Target, a dienelactone hydrolase domain-containing protein: MLRETIDIPTSAGTAEAYVTRPDEHDHPGVLLYMDAIGIRPRLRDMADRIAGWGYVVMVPNLFYRDGTIDDLQPRVDLTVAGNREAFFAEAMPRVHALVPELAAADADIYVHRLQHLPGVRDSPIGCVGYCMGGALSLRSAGLHSNAVAAAASFHGGNLVTDAETSPHLIATRSRARLYLGHADNDPSMPRDKIAVLESAFESAGLLFVSKVYPEAAHGFTMADTPVYQEDGAERHFTALEDLFHHGLMQ

Starting binder, a nanobody (VHH): QVQLVESGGGSVQAGGSLRLSCAASGTLSDFYMMGWFRQAPGKEREGVAALLIEYLLAYYADSVKGRFTVSLDNAKNTVYLQMNSLKPEDTALYYCAAAKDYSKEFFDPEKYDYWGQGTQVTVSA

Co-folded model of the target and the binder:
Amino acid sequence: MLRETIDIPTSAGTAEAYVTRPDEHDHPGVLLYMDAIGIRPRLRDMADRIAGWGYVVMVPNLFYRDGTIDDLQPRVDLTVAGNREAFFAEAMPRVHALVPELAAADADIYVHRLQHLPGVRDSPIGCVGYCMGGALSLRSAGLHSNAVAAAASFHGGNLVTDAETSPHLIATRSRARLYLGHADNDPSMPRDKIAVLESAFESAGLLFVSKVYPEAAHGFTMADTPVYQEDGAERHFTALEDLFHHGLMQ
Amino acid sequence: QVQLVESGGGSVQAGGSLRLSCAASGTLSDFYMMGWFRQAPGKEREGVAALLIEYLLAYYADSVKGRFTVSLDNAKNTVYLQMNSLKPEDTALYYCAAAKDYSKEFFDPEKYDYWGQGTQVTVSA
Repeated sequence: MLRETIDIPTSAGTAEAYVTRPDEHDHPGVLLYMDAIGIRPRLRDMADRIAGWGYVVMVPNLFYRDGTIDDLQPRVDLTVAGNREAFFAEAMPRVHALVPELAAADADIYVHRLQHLPGVRDSPIGCVGYCMGGALSLRSAGLHSNAVAAAASFHGGNLVTDAETSPHLIATRSRARLYLGHADNDPSMPRDKIAVLESAFESAGLLFVSKVYPEAAHGFTMADTPVYQEDGAERHFTALEDLFHHGLMQ
Repeated sequence: QVQLVESGGGSVQAGGSLRLSCAASGTLSDFYMMGWFRQAPGKEREGVAALLIEYLLAYYADSVKGRFTVSLDNAKNTVYLQMNSLKPEDTALYYCAAAKDYSKEFFDPEKYDYWGQGTQVTVSA
């Protein structure tokens, strides 16, 4: 397993990215959009596991305007009462400041950089995202329909909004194979909004799977939080491996 | 047109408990935050608790920390305030509020877009 942190120049500064790959050979590229907690050991472990299936995985620091990976990662155990709340009180301004126009401009840069990394195959890429990253994964699949062949959202928040930039609307432009793993207990994506998204995807003729993970909370894949659901997290890896195999391997 | 309707207020002796409800006419997924505020006679409105909807993360004013708990029933579009170990100082008109945008100033009433009419809580010594 080869791991590095690279610098991605942007007009607004330098975005660090964690890059992980199984070996020096050519592999398809995967763009992993982080959650609001950001790049930290748990997210690196998840990226490494995906890379172990035969991919070059790039994880950009979406909050590069706010600090480096080291500046922004949690310093305390988020499973301890009160620590997750305190961390999110600091992190949520970063989430809110990343408005759709800024996120889209950044995504253009991330997709381009991944496609041109040494050892990334000249072929379509995959996207996966967690929490806020779920919305970005769907939007990237729509905005970069020629580049993205597989995209997934897990416990994605606010995938259906009234805005023209709503992830469910932008994703209808996609040509990718899509997977959505919704958290059952997620107030930002209740069953009626899941149904709206599914209807939009069906009307657009998209190739997709949309599943509700029973009793799962928003953030259920994150082993470093109190909301972790091991069975749901393992199910999500199985679903993601299958998605990328069918969408990116030939 | 969002409407917020509080209920569950009433009179209780010190040390008692009450549970307030805030029913929203729309979907809670349209809001970033929900807040509970209170106003005692002759005092300014003050924040009591806030809930980040997406993450179900709750924040409390120091005066109520450990005694009050915010929760949510997504199926009912309802937010609750469980108030335990009530004190006479908790006597106030309690309001729920909702915000479409995030603010780190959870207890600033000017950051909330929609307000309920309030429900009275009276705690006797």

The site on the target combines a helical stretch, from Arg84 to His96, with loops bearing Cys131, Asn158, Pro187, Ser188 and His218, and a helical Lys193. The binder's CDR2 reaches both helix and loops, CDR3 rests on the helix, and CDR1 meets Lys193. Numbering is sequential along each chain rather than following an antibody scheme, and all changes are in the binder. Every structure and every shift in binding described here comes from computation, not experiment.

## Candidate 1

Our model estimates that Thr27→Tyr/Tyr32→Ala/Glu54→Leu/Tyr59→Arg greatly diminishes binding relative to the starting design, which remains the incumbent. No reliable pose emerges. Originally, Glu54 hydrogen-bonds to target Asn158 and His218, and Tyr59 to the backbone of target Glu85. Thr27 and Tyr32 make little contact, so the other two changes are likelier causes.

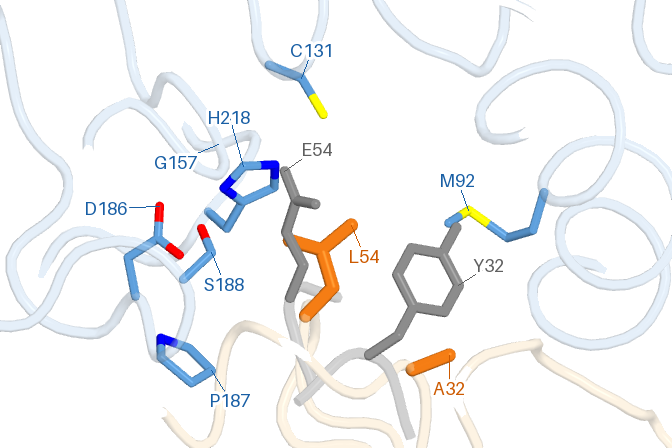
Glu54→Leu and Tyr32→Ala are shown with target Met92, Ser188 and His218, with old side chains gray, new ones orange and target residues blue. Throughout, dashed lines are the polar contacts of just the one model drawn; some don't hold up in repeat predictions, and the text doesn't count them.

## Candidate 2

For binding to the target, Asp30→Gly/Leu57→Ile/Tyr59→Gln/Phe106→His is predicted to be strongly detrimental. The complex cannot be placed with confidence. Glycine cannot keep Asp30's salt bridge to target Lys193, and the other changes alter side chains that lie against the target helix, so several losses may combine.

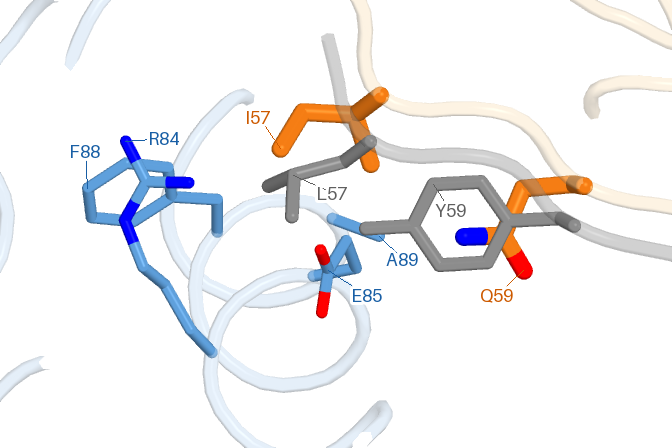
Leu57→Ile and Tyr59→Gln are shown with target Arg84, Glu85, Phe88 and Ala89.

## Candidate 3

If we introduce Ser29→His/Leu56→Met, we expect looser binding. Ser29 fits against target Ser188 and hydrogen-bonds to target Lys193; histidine loses both interactions, perhaps because its ring is too large. Met56 touches target Pro187 as leucine does, making position 29 the more plausible cause.

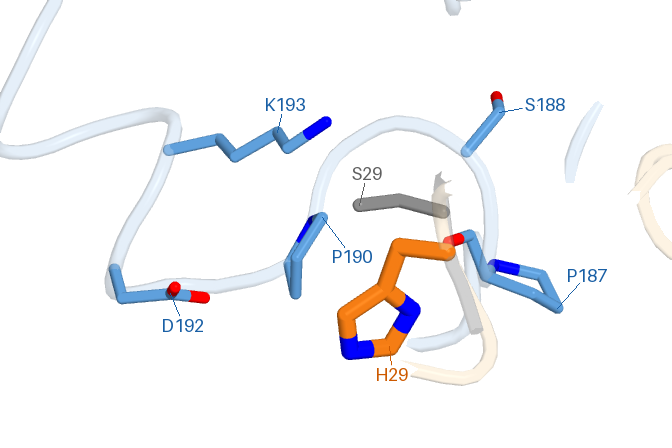
Ser29→His is shown with target Ser188, Pro190 and Lys193.

## Candidate 4

Our model estimates that Tyr32→Phe/Tyr102→Phe boosts binding, and this candidate becomes the incumbent. Phe32 reaches target His96, whereas Tyr32 has no consistent partner. Phe102 gives up a hydrogen bond to the backbone of target Ala89 and contact with His96, but stays against Met92 and Pro93. Binder Leu52 also gains contact with target Met92. Removing the hydroxyls may suit this largely nonpolar patch, though neither change is tested alone.

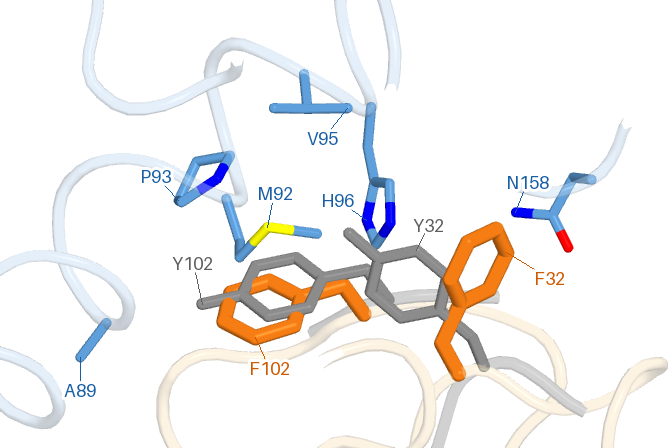
Tyr102→Phe and Tyr32→Phe are shown with target Met92, Pro93 and His96.

## Candidate 5

For binding to the target, Leu52→Val/Phe102→Ser/Lys104→Trp/Phe106→Met is predicted to be highly detrimental. Val52 and Ser102 lose target Met92, Ser102 also loses Pro93, and Met106 leaves Ala89. Trp104 trades a salt bridge with target Glu90 for glancing contacts. A new hydrogen bond from Ser102 to target His96 apparently cannot offset the exposed helix.

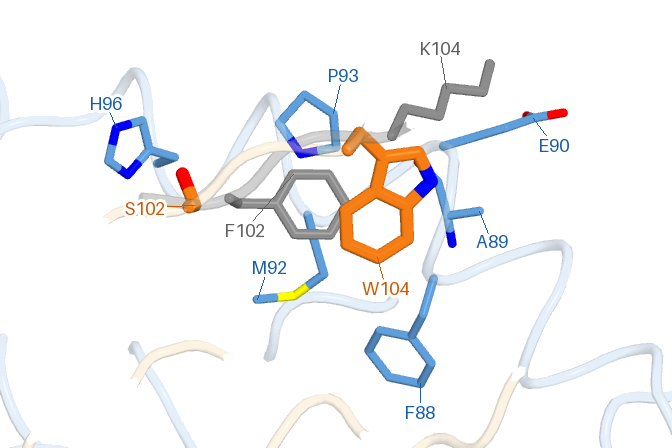
Phe102→Ser and Lys104→Trp are shown with target Glu90, Met92, Pro93 and His96.

## Candidate 6

If we introduce Glu54→Met/Phe106→Tyr, the model shows looser binding. Met54 adds packing against target Gly157 and Asn158 but cannot keep glutamate's hydrogen bond to His218, while Tyr106 only grazes target Ala89. Binder Phe32 gains target Met92 as Leu52 loses it, and the salt bridge from binder Lys104 to target Glu90 disappears. The losses seem to outweigh the gains.

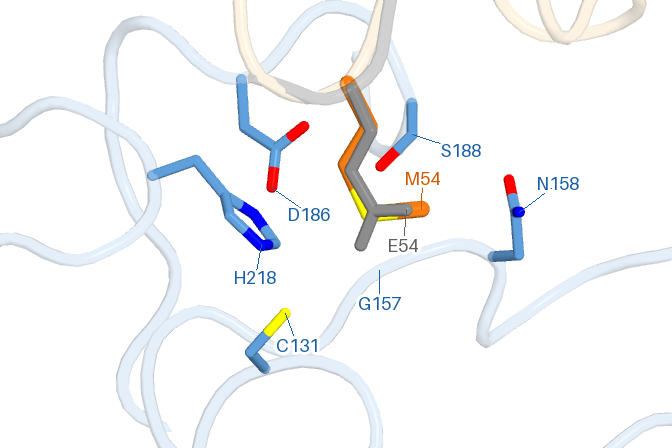
Glu54→Met is shown with target Gly157, Asn158, Ser188 and His218.

## Candidate 7

Our model estimates that Ile53→Leu/Glu54→Met/Lys104→Glu/Phe106→Tyr improves binding, making this the new incumbent. Leu53 sits more fully against target Pro187, although binder Leu56 loses that contact. Met54 lies against target Gly157 and His218, and Glu104 rests on target Pro93 instead of pairing with Glu90. The backbone of binder Tyr55 gains a hydrogen bond to target Arg84.

Only Ile53→Leu/Lys104→Glu separates this design from candidate 6, so one or both account for the reversal.

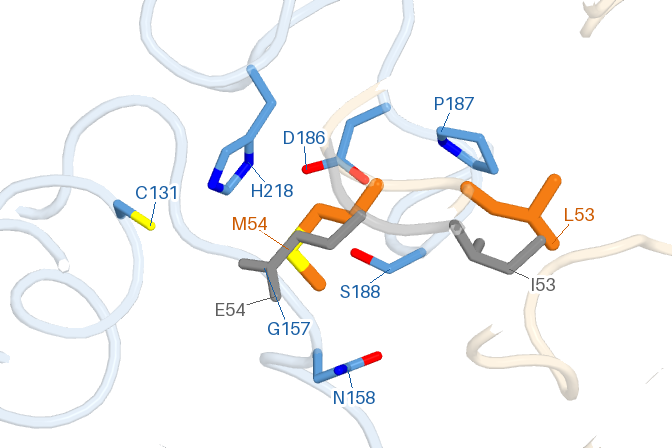
Glu54→Met and Ile53→Leu are shown with target Gly157, Pro187 and His218.

## Candidate 8

For binding to the target, Ser29→His/Ala58→Tyr/Phe102→Ile is expected to be strongly detrimental. His29 keeps target Pro190 but loses Ser188 and Lys193. Ile102 loses target Pro93, perhaps for lack of a broad, flat ring. Tyr58, despite its size, only brushes target Glu85, as alanine does.

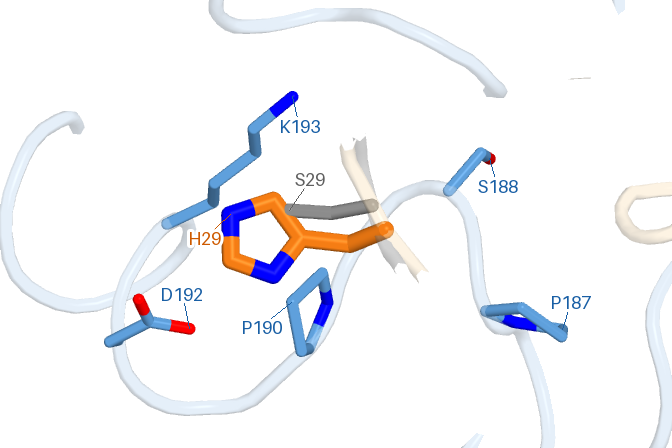
Ser29→His is shown with target Ser188, Pro190 and Lys193.

## Candidate 9

If we introduce Phe31→Leu/Lys100→Glu/Lys111→Glu, we expect roughly steady binding, and candidate 7 remains the incumbent. None of these positions contacts the target consistently before or after, which probably explains why even two charge reversals are tolerated.

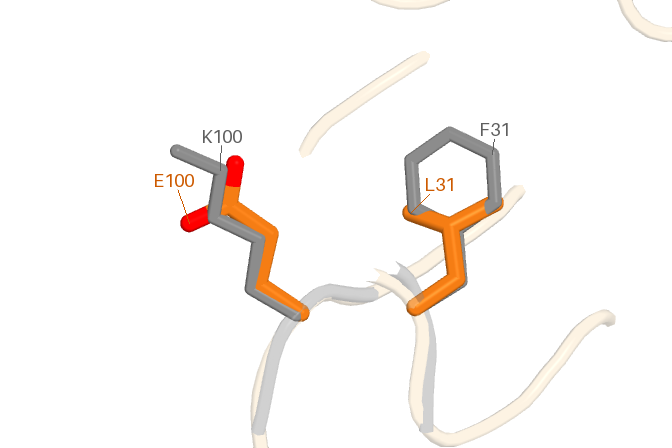
Phe31→Leu and Lys100→Glu are shown, with no target residue near enough to draw.

## Candidate 10

Our model estimates that Leu53→Ile/Met54→Glu/Phe102→Tyr/Ser103→Val leaves binding about the same, so the incumbent stands. Glu54 hydrogen-bonds to target Asn158 and His218, while Ile53 keeps target Pro187 and Tyr102 keeps Met92, Pro93 and His96. Val103 has no regular partner. Elsewhere, binder Leu56 and Tyr106 gain packing while Tyr55 and Glu104 lose interactions, which may roughly cancel.

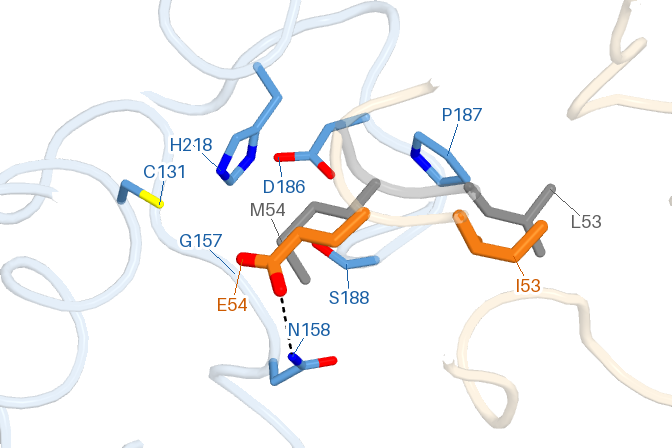
Met54→Glu and Leu53→Ile are shown with target Asn158, Pro187 and His218.

## Candidate 11

For binding to the target, Met54→Glu/Tyr106→Phe is predicted to be detrimental. Glu54 regains its hydrogen bonds but sits near the like charge of target Asp186, and Phe106 makes no lasting contact. Binder Phe32 loses target Met92, and Tyr55 loses its bond to target Arg84. Repulsion may contribute, but candidate 10 tolerates Glu54, so its effect appears to depend on context.

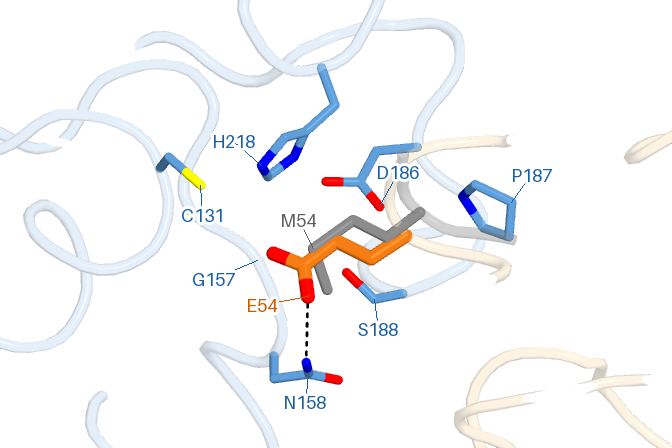
Met54→Glu is shown with target Asn158, Asp186 and His218.

## Candidate 12

If we introduce Leu52→Gly/Leu57→His, we expect much looser binding. No dependable pose is found. In the incumbent, Leu52 only skims target Met92, whereas Leu57 nestles against target Arg84, Glu85 and Phe88. A polar ring may fit that niche poorly, and glycine may also loosen CDR2.

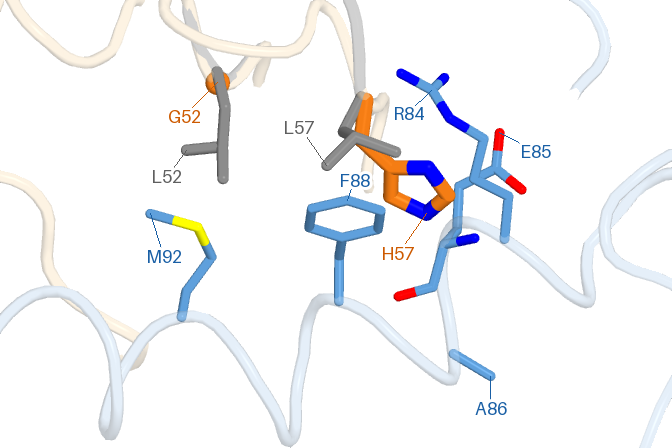
Leu57→His and Leu52→Gly are overlaid on the earlier design's pose, with target Arg84, Glu85, Phe88 and Met92.

## Candidate 13

Our model estimates that Leu56→Gly/Leu57→His/Tyr59→Gln sharply diminishes binding. The pose is again unresolved. Leu56 has only marginal contact with target Arg84, but Leu57 and Tyr59 together cover the target helix from Arg84 to Ala89. Polar replacements probably weaken that cover.

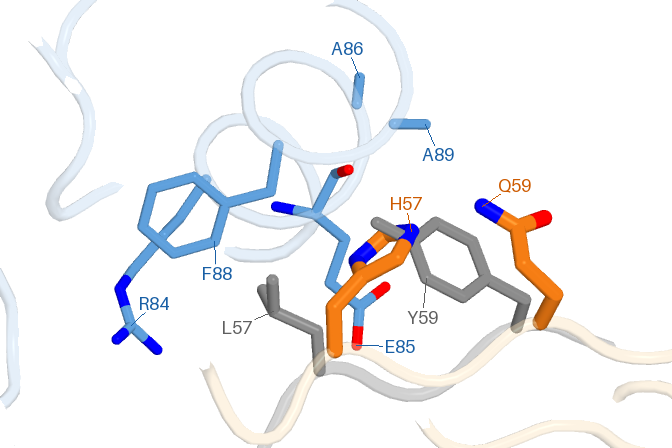
Leu57→His and Tyr59→Gln are shown with target Arg84, Glu85, Phe88 and Ala89.

## Candidate 14

For binding to the target, Leu57→Arg/Tyr59→Val/Phe102→Thr is predicted to be severely detrimental. There is no trustworthy structure to inspect, but all three original residues lie along the target helix. Arginine would bring positive charge near target Arg84, and valine and threonine offer far less surface than the rings they replace.

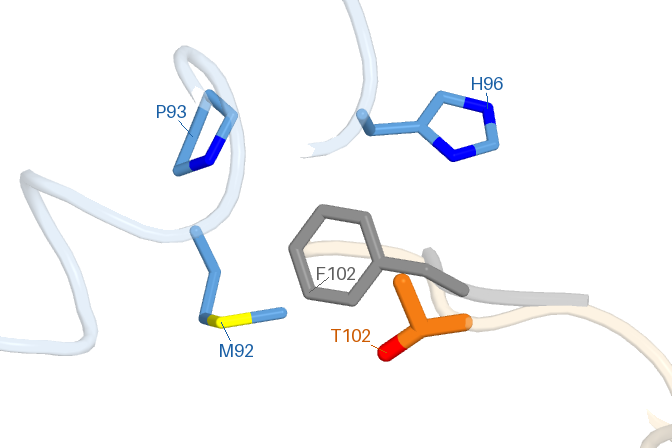
Phe102→Thr is overlaid on the earlier design's pose, with target Met92, Pro93 and His96.

## Candidate 15

If we introduce Met54→Glu/Tyr59→Ile/Glu104→Lys, the model shows far looser binding. Ile59 keeps target Ala89 but loses both the packing and the backbone hydrogen bond at Glu85. Binder Leu57 slips off target Arg84, and Glu54 makes only faint contacts. Lys104 still touches target Pro93. Because Glu54 and Lys104 both occur in earlier incumbents, losing Tyr59 is the leading explanation.

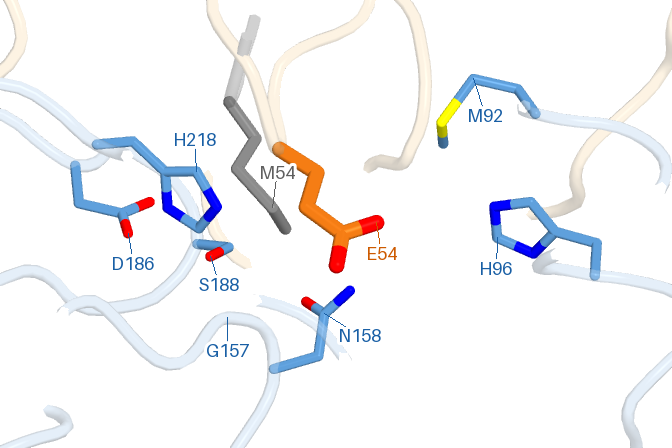
Met54→Glu is shown with target Asn158, Asp186, Ser188 and His218.

## Candidate 16

Our model estimates that Leu28→Ile/Phe31→Leu/Ser103→Val boosts binding, and this design replaces candidate 7 as the incumbent. Position 28 grazes target Pro187 before and after, and the other two have no stable partners. Binder Leu56 and Tyr106 gain packing on target Pro187 and Ala89, respectively. However, Leu53 and Tyr55 each lose an interaction, and binder Asp30 nears the like charge of target Asp162. These contacts do not clearly explain the gain.

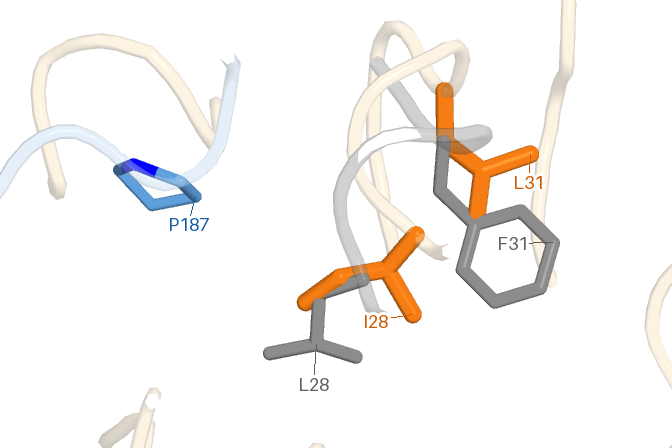
Leu28→Ile and Phe31→Leu are shown with target Pro187.

## Candidate 17

For binding to the target, Ser29→Thr/Phe32→His/Phe102→Met is predicted to be strongly detrimental. Thr29 keeps the hydrogen bond to target Lys193 but loses Ser188. His32 leaves target Met92, and Met102 exchanges target Pro93 and His96 for Val95. Poorer coverage of the helix is a plausible cause.

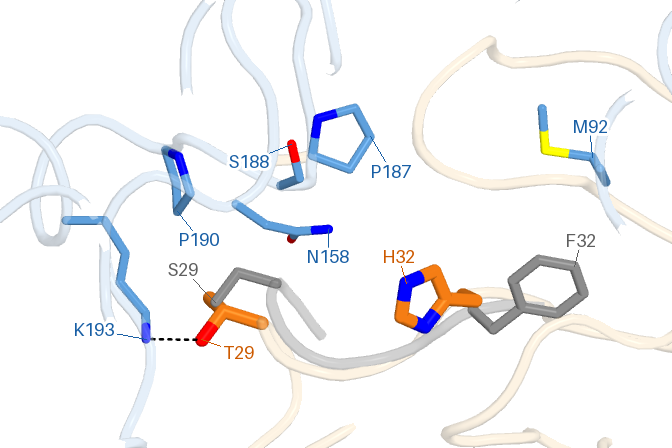
Ser29→Thr and Phe32→His are shown with target Met92, Ser188, Pro190 and Lys193.

## Overall result and target preferences

Candidate 16 is the best design, with a confidently modelled interface and far better predicted binding than the start. It carries Leu28→Ile/Phe31→Leu/Tyr32→Phe/Ile53→Leu/Glu54→Met/Tyr102→Phe/Ser103→Val/Lys104→Glu/Phe106→Tyr.

Final sequence: QVQLVESGGGSVQAGGSLRLSCAASGTISDLFMMGWFRQAPGKEREGVAALLLMYLLAYYADSVKGRFTVSLDNAKNTVYLQMNSLKPEDTALYYCAAAKDFVEEYFDPEKYDYWGQGTQVTVSA

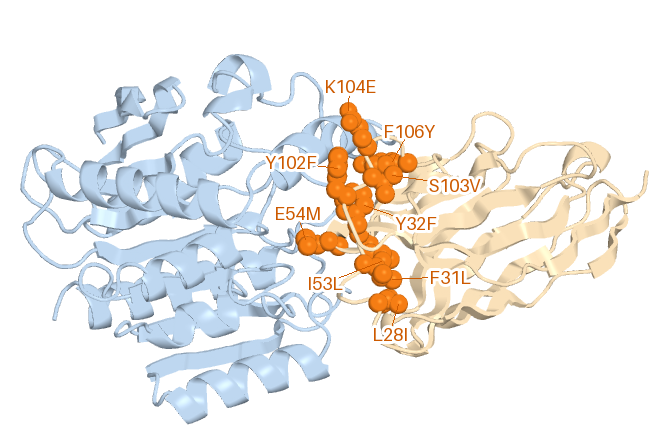
The whole final complex is shown, with the target pale blue, the binder pale orange and side chains that differ from the start as orange spheres.

The predictions favor nonpolar and aromatic coverage of the target helix. Binder Leu57 sits against target Arg84, Glu85 and Phe88, and binder Tyr59 supplies both a ring and a hydrogen bond to the Glu85 backbone. Every candidate replacing either fares far worse, though always alongside other changes. Position 102 favors phenylalanine or tyrosine across target Met92, Pro93 and His96, with binder Phe32 and Leu52 adding contact at Met92. Binder Tyr55 spans target Phe88, Met92, Cys131 and His218, but is never varied.

Toward the target loops, the predictions favor a small serine at binder position 29, which reaches target Ser188 and hydrogen-bonds to Lys193. Binder Asp30 pairs with the same lysine, while Leu56 and framework residues Leu72 and Asn74 rest on target Pro187. Position 54 accepts methionine or glutamate beside target His218, depending on the other changes, and positions 31, 100, 103 and 111 appear permissive.

The modelled outcomes argue against enlarging Ser29, removing the aromatic ring at position 102, or disturbing Leu57 and Tyr59.